The target is a response regulator from Pseudomonas, possibly a single domain of it: MENTLVLIIEDEPSLREFLVTLVEDIGGCAVAVDTVDAGLSLLPGQPWNLLVTDVNTPGRGDGWDVAWAAYKQDATLPVLVTSGGNGDLNGTLPPTALFVSKPWSLEQMTALLESRLCRTDAERQHAFQAPEA

The starting binder is an antibody Fv, with each chain numbered sequentially: VH: DVQLQESGPSLVKPSQTLSLTCSVTGDTIRDGAWSWIRKFPGNRLEYMGYVDYDGDAYYNPSLKSRISITRDTSKNQYYLDLNSVTTEDTATYYCANAPMQYWGQGTLVTVSA VL: DIVLTQSPATLSVTPGNSVSLSCRASQSVLKLLHWYQQKSHESPRLLIKAASIRVSGIPSRFSGSGSGTDFTLSINSVETEDFGMYFCQQGMILPYTFGGGTKLEIK

Here is the predicted structure of the unmutated complex.
């Protein structure tokens, strides 16, 4: 996992830091921002390996907007979209996105992060090394 | 693999418009954001801007209203227009994908009377 | 705009020796600092993304470190093919900016 860069969009400070810690614990590098608008501005500046976004943050955009922007910018970029609501999907998700309802467990989120980061053919080396513990 | 190639004139006169084309193969430009960068004599690189998946553009404020970046998804090409050029616009121009991972080979454009 | 200051401007090295290149940002860019190599008559080649992540296919003798404002690219046991220009680039704030470059040349 050491060669992965993850963008985290989460407005709740404790949860944001928790997500950063989870990504770092599996060997990834995390960059976290508190709004979708800030996340949208970072998308084109570097090659990301995973986007984790809350649906609702302060500002104009929402998690659906950034999930679609990520897909349209890079159709291979996996996305995790999280919400405290029931996840009724008032909008559509891009094919690369998976919805995860809050609250989620440490075990569930860790498994999702590992799974999403290891899925591409280009990541075969990472997947082979990921069981290291 | 994604490949990008710049094309256009190598010599442009002052006050004219510099127009370049980037041809992209190995991916569709419909599903990405695409950038222009230039390198001046003396090894100074300048990020010029990008056009996104919706066809909207970002421009470096240093270029003010002189720059336009557009695309034609039917030709899988995107374009740079830089108006009112001076000799200070002499540079090697590169196209690249937005995160600047894949670059074209670059084209030297000289602005001279 | 975020100013990136690279030092030294020129580094002369005998192949087999190790070197470090510095990049300093005028304000924090978190880890969003990238390193490129550009050889004569070639386009820039991304080496390291996000301060320390080696891009696929880049030799293990290249490594990067730093966060915030102070960043280092290290090359262990320089090879003859490593000579050329090295640029840092920040992806934190538009417009993205580049450092002035370090020229790595044979001693």
């Amino acid at each position: 996992m050491e060669n992965t860069l993850v963008l985290i969009i989460e407005d709740e400070p404790s949860l944001r830091e928790f997500l950063v810690t989870l990504v770092e614990d599996i060997g990834g590098c995390a960059v976290a921002v508190d709004t979708v608008d800030a996340g949208l501005s970072l998308l084109p500046g570097q090659p990301w390996n995973l986007l984790v976004t809350d649906v609702n943050t302060p500002g104009r955009g929402d998690g659906w907007d950034v999930a679609w922007a990520a897909y349209k910018q890079d159709a291979t970029l996996p996305v995790l979209v999280t919400s405290g609501g029931n996840g009724d999907l008032n909008g559509t998700l891009p094919p690369t996105a998976l919805f995860v309802s809050k609250p989620w467990s440490l075990e569930q989120m860790t498994a999702l992060l590992e799974s999403r980061l290891c899925r591409t053919d280009a990541e075969r080396q990472h997947a082979f090394q990921a069981p290291e513990a | 693999d994604v490949q990008l190639q710049e094309s256009g004139p190598s010599l442009v006169k002052p006050s004219q418009t510099l127009s370049l084309t980037c041809s992209v193969t190995g991916d569709t430009i419909r599903d990405g954001a695409w950038s222009w960068i230039r390198k001046f004599p003396g090894n100074r690189l300048e990020y010029m801007g990008y056009v996104d998946y919706d066809g909207d553009a970002y421009y470096n404020p240093s270029l003010k209203s002189r720059i336009s970046i557009t695309r034609d998804t039917s030709k899988n090409q995107y374009y740079l227009d830089l108006n009112s050029v001076t000799t200070e616009d002499t540079a090697t121009y590169y196209c690249a994908n937005a995160p600047m991972q894949y670059w074209g080979q670059g084209t030297l454009v000289t602005v001279s009377a | 705009d975020i100013v990136l200051t690279q030092s030294p401007a020129t580094l002369s090295v005998t192949p087999g020796n190790s070197v470090s290149l510095s990049c300093r940002a005028s304000q924090s860019v978190l880890k969003l600092l990238h390193w490129y190599q550009q050889k004569s008559h070639e386009s820039p080649r991304l080496l390291i993304k996000a301060a320390s992540i080696r891009v696929s296919g880049i030799p293990s003798r290249f490594s990067g470190s730093g966060s915030g404002t102070d960043f280092t690219l290290s090359i262990n046991s320089v090879e003859t093919e490593d000579f050329g220009m090295y640029f840092c680039q920040q992806g934190m704030i538009l417009p993205y900016t580049f450092g002035g470059g370090t020229k790595l040349e044979i001693k």

The site centers on the target's Pro44, Gly45, Gln46 and Pro47, where a helix runs into a loop. On one side lie the target's strand residues Leu5, Cys29 and Val31, facing the light chain. On the other, its Lys72 faces the heavy chain. All structures and binding outcomes here are computed, and none has been tested by experiment. Each round mutates the template, the best design so far, and is compared with it.

## Round 1: light-chain 91

What does light-chain G91R do in CDR-L3? It is predicted to destabilize the complex severely. The original glycine hydrogen-bonds through its backbone to the target's Gln46, while the arginine variant has no reliable pose. A long, charged side chain is probably hard to fit where the backbone approaches so closely, though there are no new contacts to confirm this. Gly91 stays.

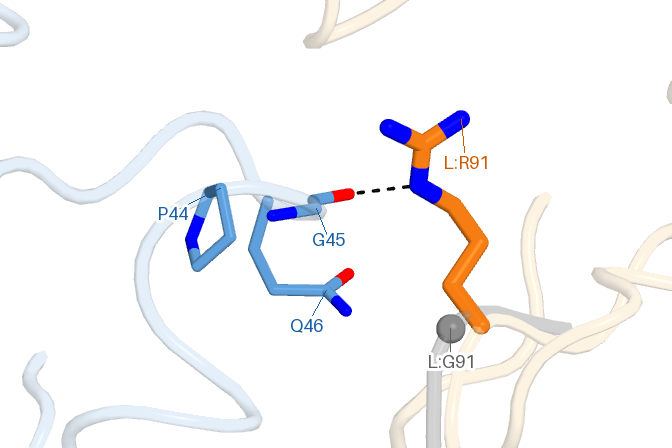
Light-chain G91R beside the target's Pro44, Gly45 and Gln46, with the old side chain gray, the new one orange and target residues blue. Here and below, any dashes link polar atoms that lie close in one sampled model; a bond that most other predictions lack is treated as absent in the text.

## Round 2: heavy-chain 98

How does the complex respond to heavy-chain A98W in CDR-H3? Affinity is expected to fall sharply. Alanine rests against the target's Pro44, and with tryptophan the model cannot settle on a binding arrangement. If a methyl group already reaches the proline, an indole ring likely overfills the space. The template keeps Ala98.

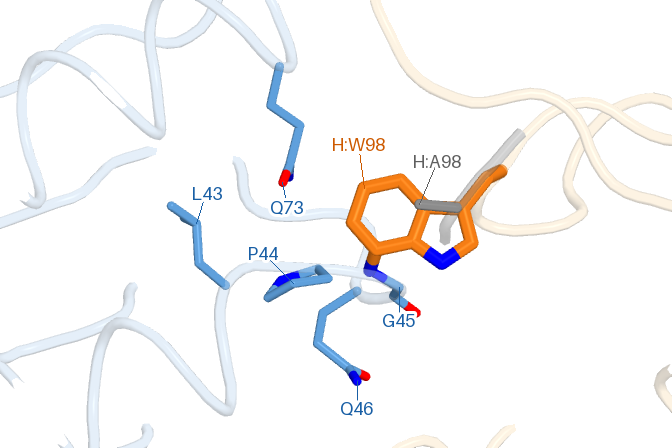
Heavy-chain A98W with the target's Leu43, Pro44, Gly45, Gln46 and Gln73.

## Round 3: light-chain 32

What follows from light-chain L32G in CDR-L1? The mutation is predicted to destabilize the complex greatly. Leucine nestles among the target's Val31, Leu42, Gln46 and Trp48, a largely hydrophobic patch. Glycine has no side chain to cover it, and no dependable pose remains. Lost nonpolar burial is the likely cause, perhaps compounded by a looser loop. Leu32 is retained.

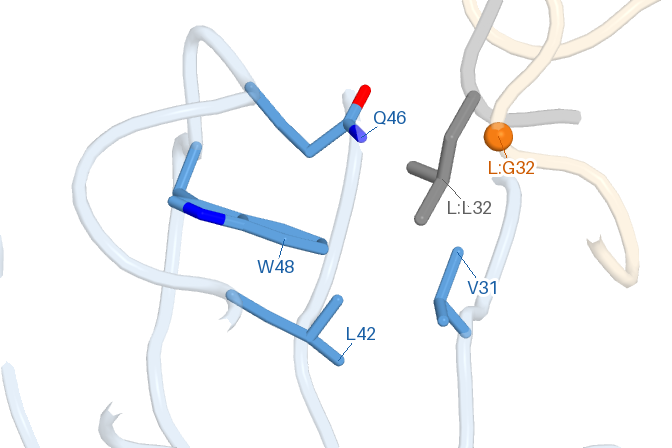
Light-chain L32G with the target's Val31, Leu42, Gln46 and Trp48.

## Round 4: light-chain 91

What about light-chain G91L? This is expected to reduce affinity drastically. In place of glycine's backbone bond to the target's Gln46, the prediction again offers no trustworthy interface. Leucine is uncharged, so charge alone cannot explain both results at this position. Added bulk, or the loss of glycine's backbone freedom, fits better. The template is unchanged.

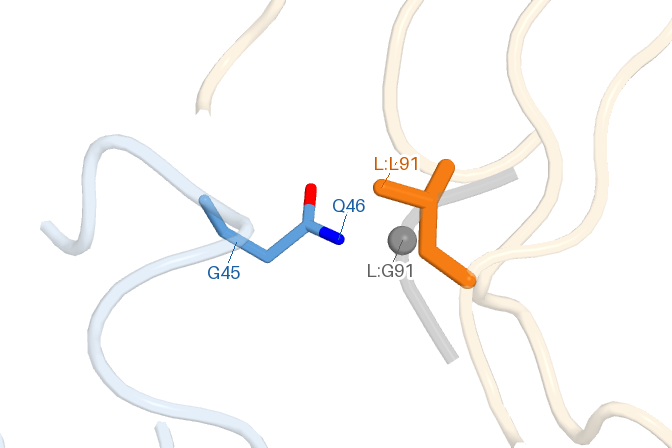
Light-chain G91L next to the target's Gly45 and Gln46.

## Round 5: heavy-chain 30

Does heavy-chain R30T in CDR-H1 make a difference? Predicted stability stays about the same. Arginine has no persistent contact with the target in this template, and threonine only grazes the target's Lys72. With little to lose or gain, the exchange appears neutral. Arg30 remains.

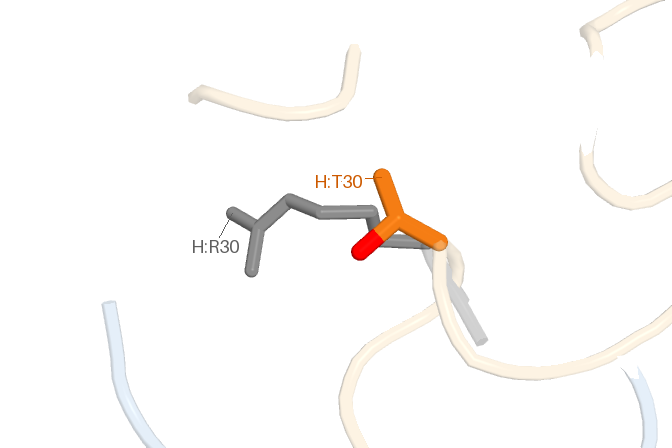
Heavy-chain R30T, with no target residue near enough to be drawn.

## Round 6: heavy-chain 31

How does the neighboring mutation, heavy-chain D31W, fare? Affinity is expected to be essentially unchanged. Aspartate only brushes the target's Lys72 and Gln73, whereas tryptophan lies against Lys72 and Pro131. Heavy-chain Tyr53 also picks up the target's Gln73.

Meanwhile, light-chain His34 loses its hydrogen bond to the target's Gly45 backbone, and light-chain Tyr96 loses its bond to the Ser41 backbone. Gains at the edge may be offset by losses in the center. The mutation is not kept.

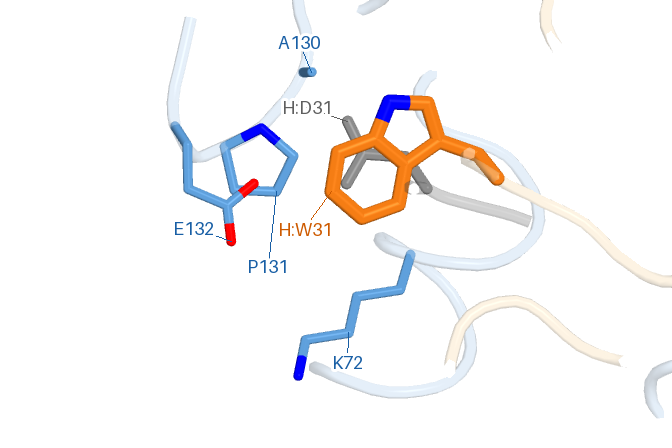
Heavy-chain D31W with the target's Lys72, Ala130, Pro131 and Glu132.

## Round 7: light-chain 49, 91 and 96

What is the joint effect of light-chain K49Y + G91L + Y96E? The combination is predicted to destabilize the complex. Framework Lys49 hydrogen-bonds to the target's Pro47 backbone and Asn49; tyrosine gives up those bonds, staying against Pro47 and reaching Phe128. Leu91 leans on the target's Gly45 in place of glycine's bond to Gln46. In CDR-L3, Tyr96 covers the target's Pro44 and Gly45 and bonds to the backbone at Ser41 and Gly45, but glutamate makes no lasting contact.

The pose shifts. Heavy-chain Pro99 leaves the target's Gln46 and Pro47 for Phe128, which heavy-chain Gln101 and light-chain Val55 also meet, and light-chain His34 loses its bond to Gln46. The new packing seems a poor trade for the central loop, although no single mutation can be blamed. Leu91 can evidently be accommodated in this altered pose. None of these changes is kept.

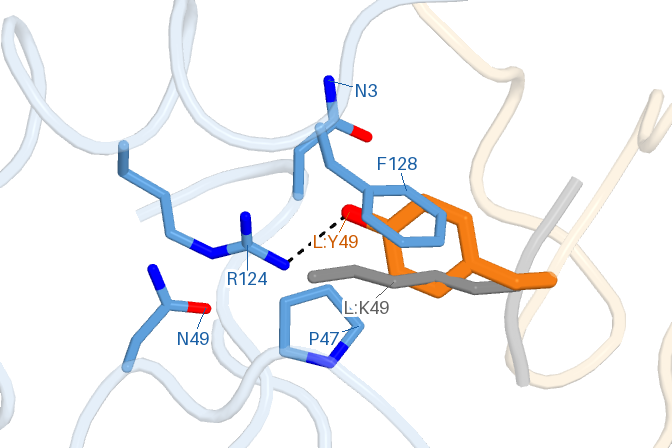
Light-chain K49Y with the target's Asn3, Pro47, Asn49, Arg124 and Phe128.

## Round 8: light-chain 96

What happens with light-chain Y96W? It is predicted to stabilize the complex. Tryptophan still covers the target's Pro44 and Gly45, but tyrosine's hydrogen bonds to the Ser41 and Gly45 backbone disappear, as does the bond from light-chain His34 to Gly45.

Proline and glycine offer a surface that suits a flat ring, so the broader indole plausibly gains more from packing than the hydroxyl supplied. That would also fit glutamate's lack of contact in round 7. Trp96 enters the template.

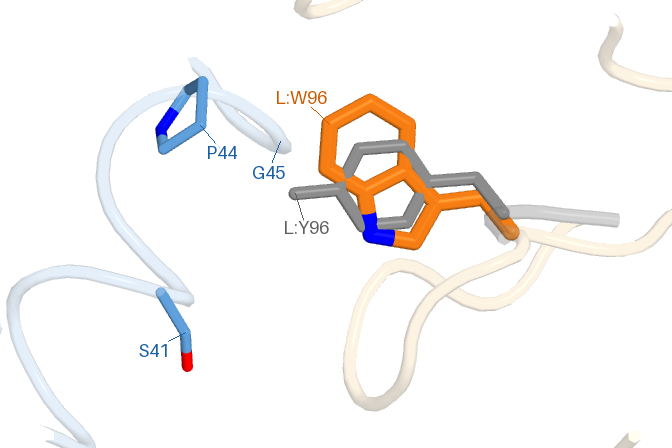
Light-chain Y96W with the target's Ser41, Pro44 and Gly45.

## Round 9: heavy-chain 31, light-chain 30 and 53

Where does heavy-chain D31T + light-chain L30D + light-chain I53L lead? Together they are expected to enhance affinity. Heavy-chain Thr31, like the aspartate, barely reaches the target's Lys72, and it also skims Gln73. In CDR-L1, Asp30 presses on the target's Val31, which leucine only grazed. In CDR-L2, Leu53 takes over isoleucine's packing against the target's Asn3, Leu5 and Cys29.

Heavy-chain Gly32 gains a backbone bond to the target's Gln73, and light-chain Lys31 settles against Cys29, while light-chain His34 stops packing against Gln46. Better seating on both flanks may explain the gain, but the credit cannot be divided. All three mutations are carried forward.

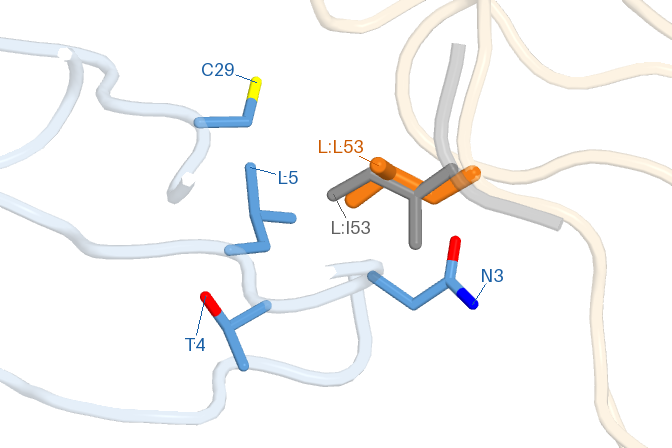
Light-chain I53L with the target's Asn3, Thr4, Leu5 and Cys29.

## Round 10: heavy-chain 32

What does heavy-chain G32N bring to CDR-H1? It is expected to reduce affinity. Glycine makes backbone-to-backbone hydrogen bonds with the target's Lys72 and Gln73, and asparagine keeps only the link to Gln73.

Heavy-chain Pro99 gains the target's Gly45, but heavy-chain Tyr53 and Ala98 come away from Ala69 and Pro44, respectively. Light-chain Lys49 also loses its bond to the Pro47 backbone. A side chain here probably disturbs the close approach of the backbones, with effects across the site. Gly32 stays.

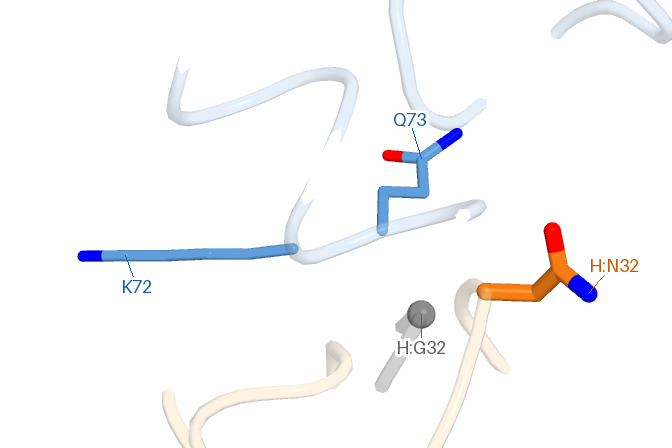
Heavy-chain G32N with the target's Lys72 and Gln73.

## Round 11: both positions 53, light-chain 92

How does heavy-chain Y53A + light-chain L53Y + light-chain M92D turn out? The set is predicted to destabilize the complex severely. In the template, Tyr53 of CDR-H2 lies against the target's Ala69 and Lys72, light-chain Leu53 covers Asn3, Leu5 and Cys29, and Met92 of CDR-L3 just reaches Leu42.

The variant has no credible pose. Removing a ring on one flank, crowding the other and placing a charge near a leucine could each contribute, and this round cannot separate them. The template stands.

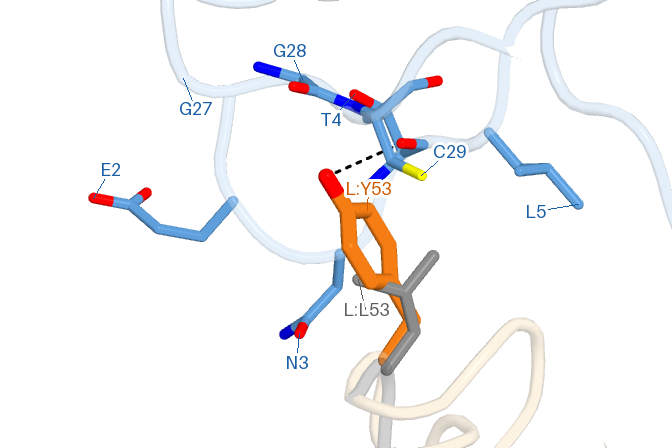
Light-chain L53Y with target residues including Asn3, Leu5, Gly27 and Cys29.

## Round 12: heavy-chain 32, both positions 53

And heavy-chain G32D + heavy-chain Y53K + light-chain L53V? A large drop in affinity is expected. No well-defined complex emerges to replace heavy-chain Gly32's backbone bonds or the packing at either position 53.

Aspartate adds a side chain where asparagine was unfavorable, lysine could repel the target's Lys72, and valine has less reach toward its Leu5 and Cys29. These remain possibilities, since the mutations arrive together. All are discarded.

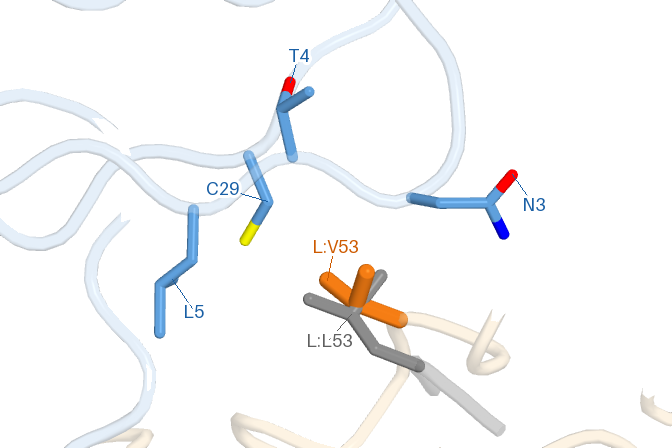
Light-chain L53V with the target's Asn3, Thr4, Leu5 and Cys29.

## Round 13: heavy-chain 29

What comes of heavy-chain I29S in CDR-H1? The complex is predicted to be stabilized. Isoleucine has no steady contact with the target, whereas serine forms a backbone-to-backbone hydrogen bond with its Ala75. Heavy-chain Arg30, previously idle, now lies against the target's Asp74 and bonds to Thr76. Light-chain His34 regains its packing on Gln46.

In exchange, heavy-chain Gly32 loses its bond to the target's Lys72, and light-chain Asp30 leaves Val31. Because serine's new bond uses its backbone, the benefit probably comes from letting the loop reposition. Ser29 joins the template.

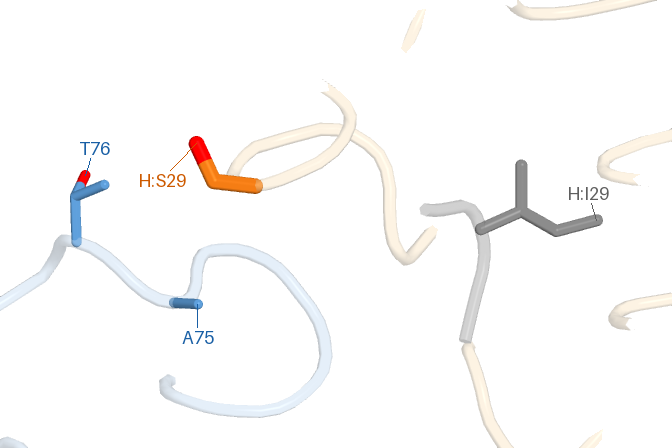
Heavy-chain I29S with the target's Ala75 and Thr76, the old binder overlaid on the new pose.

## Round 14: heavy-chain 101, light-chain 53 and 91

What results from heavy-chain Q101T + light-chain L53I + light-chain G91R? These mutations are expected to reduce affinity. In CDR-H3, threonine preserves glutamine's packing on the target's Pro47. Light-chain Ile53 keeps the target's Asn3, Leu5 and Cys29 but misses Thr4, which leucine now reaches. Light-chain Arg91 retains the backbone bond to the target's Gln46 and adds a bond to the Gly45 backbone.

Elsewhere, heavy-chain Arg30 trades its bond to the target's Thr76 for simple packing, and light-chain His34 and Leu46 lose their packing on Gln46 and Pro47, respectively. Arg91 can therefore fit in this setting, but its extra bond comes with a seemingly looser center. The individual effects are unresolved, and the template is retained.

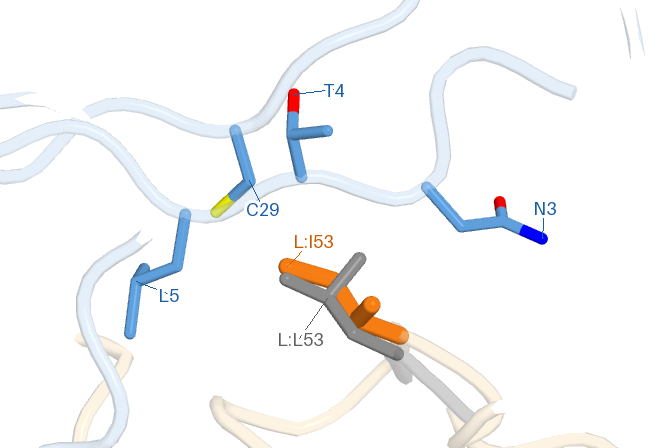
Light-chain L53I with the target's Asn3, Thr4, Leu5 and Cys29.

## What the predictions favor

The best design is the one from round 13, with heavy-chain I29S + D31T and light-chain L30D + I53L + Y96W. It has a confidently modelled interface and is predicted to be far more stable in complex than the starting antibody: VH: DVQLQESGPSLVKPSQTLSLTCSVTGDTSRTGAWSWIRKFPGNRLEYMGYVDYDGDAYYNPSLKSRISITRDTSKNQYYLDLNSVTTEDTATYYCANAPMQYWGQGTLVTVSA VL: DIVLTQSPATLSVTPGNSVSLSCRASQSVDKLLHWYQQKSHESPRLLIKAASLRVSGIPSRFSGSGSGTDFTLSINSVETEDFGMYFCQQGMILPWTFGGGTKLEIK

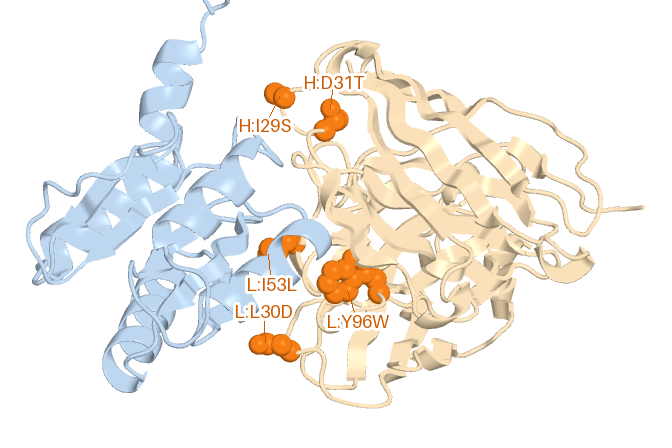
The whole final complex, with the target pale blue, the binder pale orange and side chains that differ from the start as orange spheres.

At the center, the predictions favor a close fit around the target's Pro44 to Pro47. That means a broad aromatic ring at light-chain 96, a small side chain at heavy-chain 98 and glycine at light-chain 91. Light-chain His34 and Lys49 supply hydrogen bonds to the target's Gln46, Pro47 and Asn49.

On the strand side, they favor nonpolar cover. Light-chain Leu32 sits over the target's Val31 and Leu42, and light-chain Leu53 over Leu5 and Cys29, although position 53 is never varied alone.

On the other flank, they favor a CDR-H1 that can pair backbones with the target's Gln73 and Ala75, using heavy-chain Gly32 and Ser29. In that pose, heavy-chain Arg30 and Asp54 form salt bridges with the target's Asp74 and Lys72, respectively, and heavy-chain Tyr53 rests against Lys72.

The predictions argue against adding bulk at heavy-chain 32 or 98 or light-chain 91, stripping the side chain from light-chain 32, and gaining peripheral contacts at the expense of the target's central loop.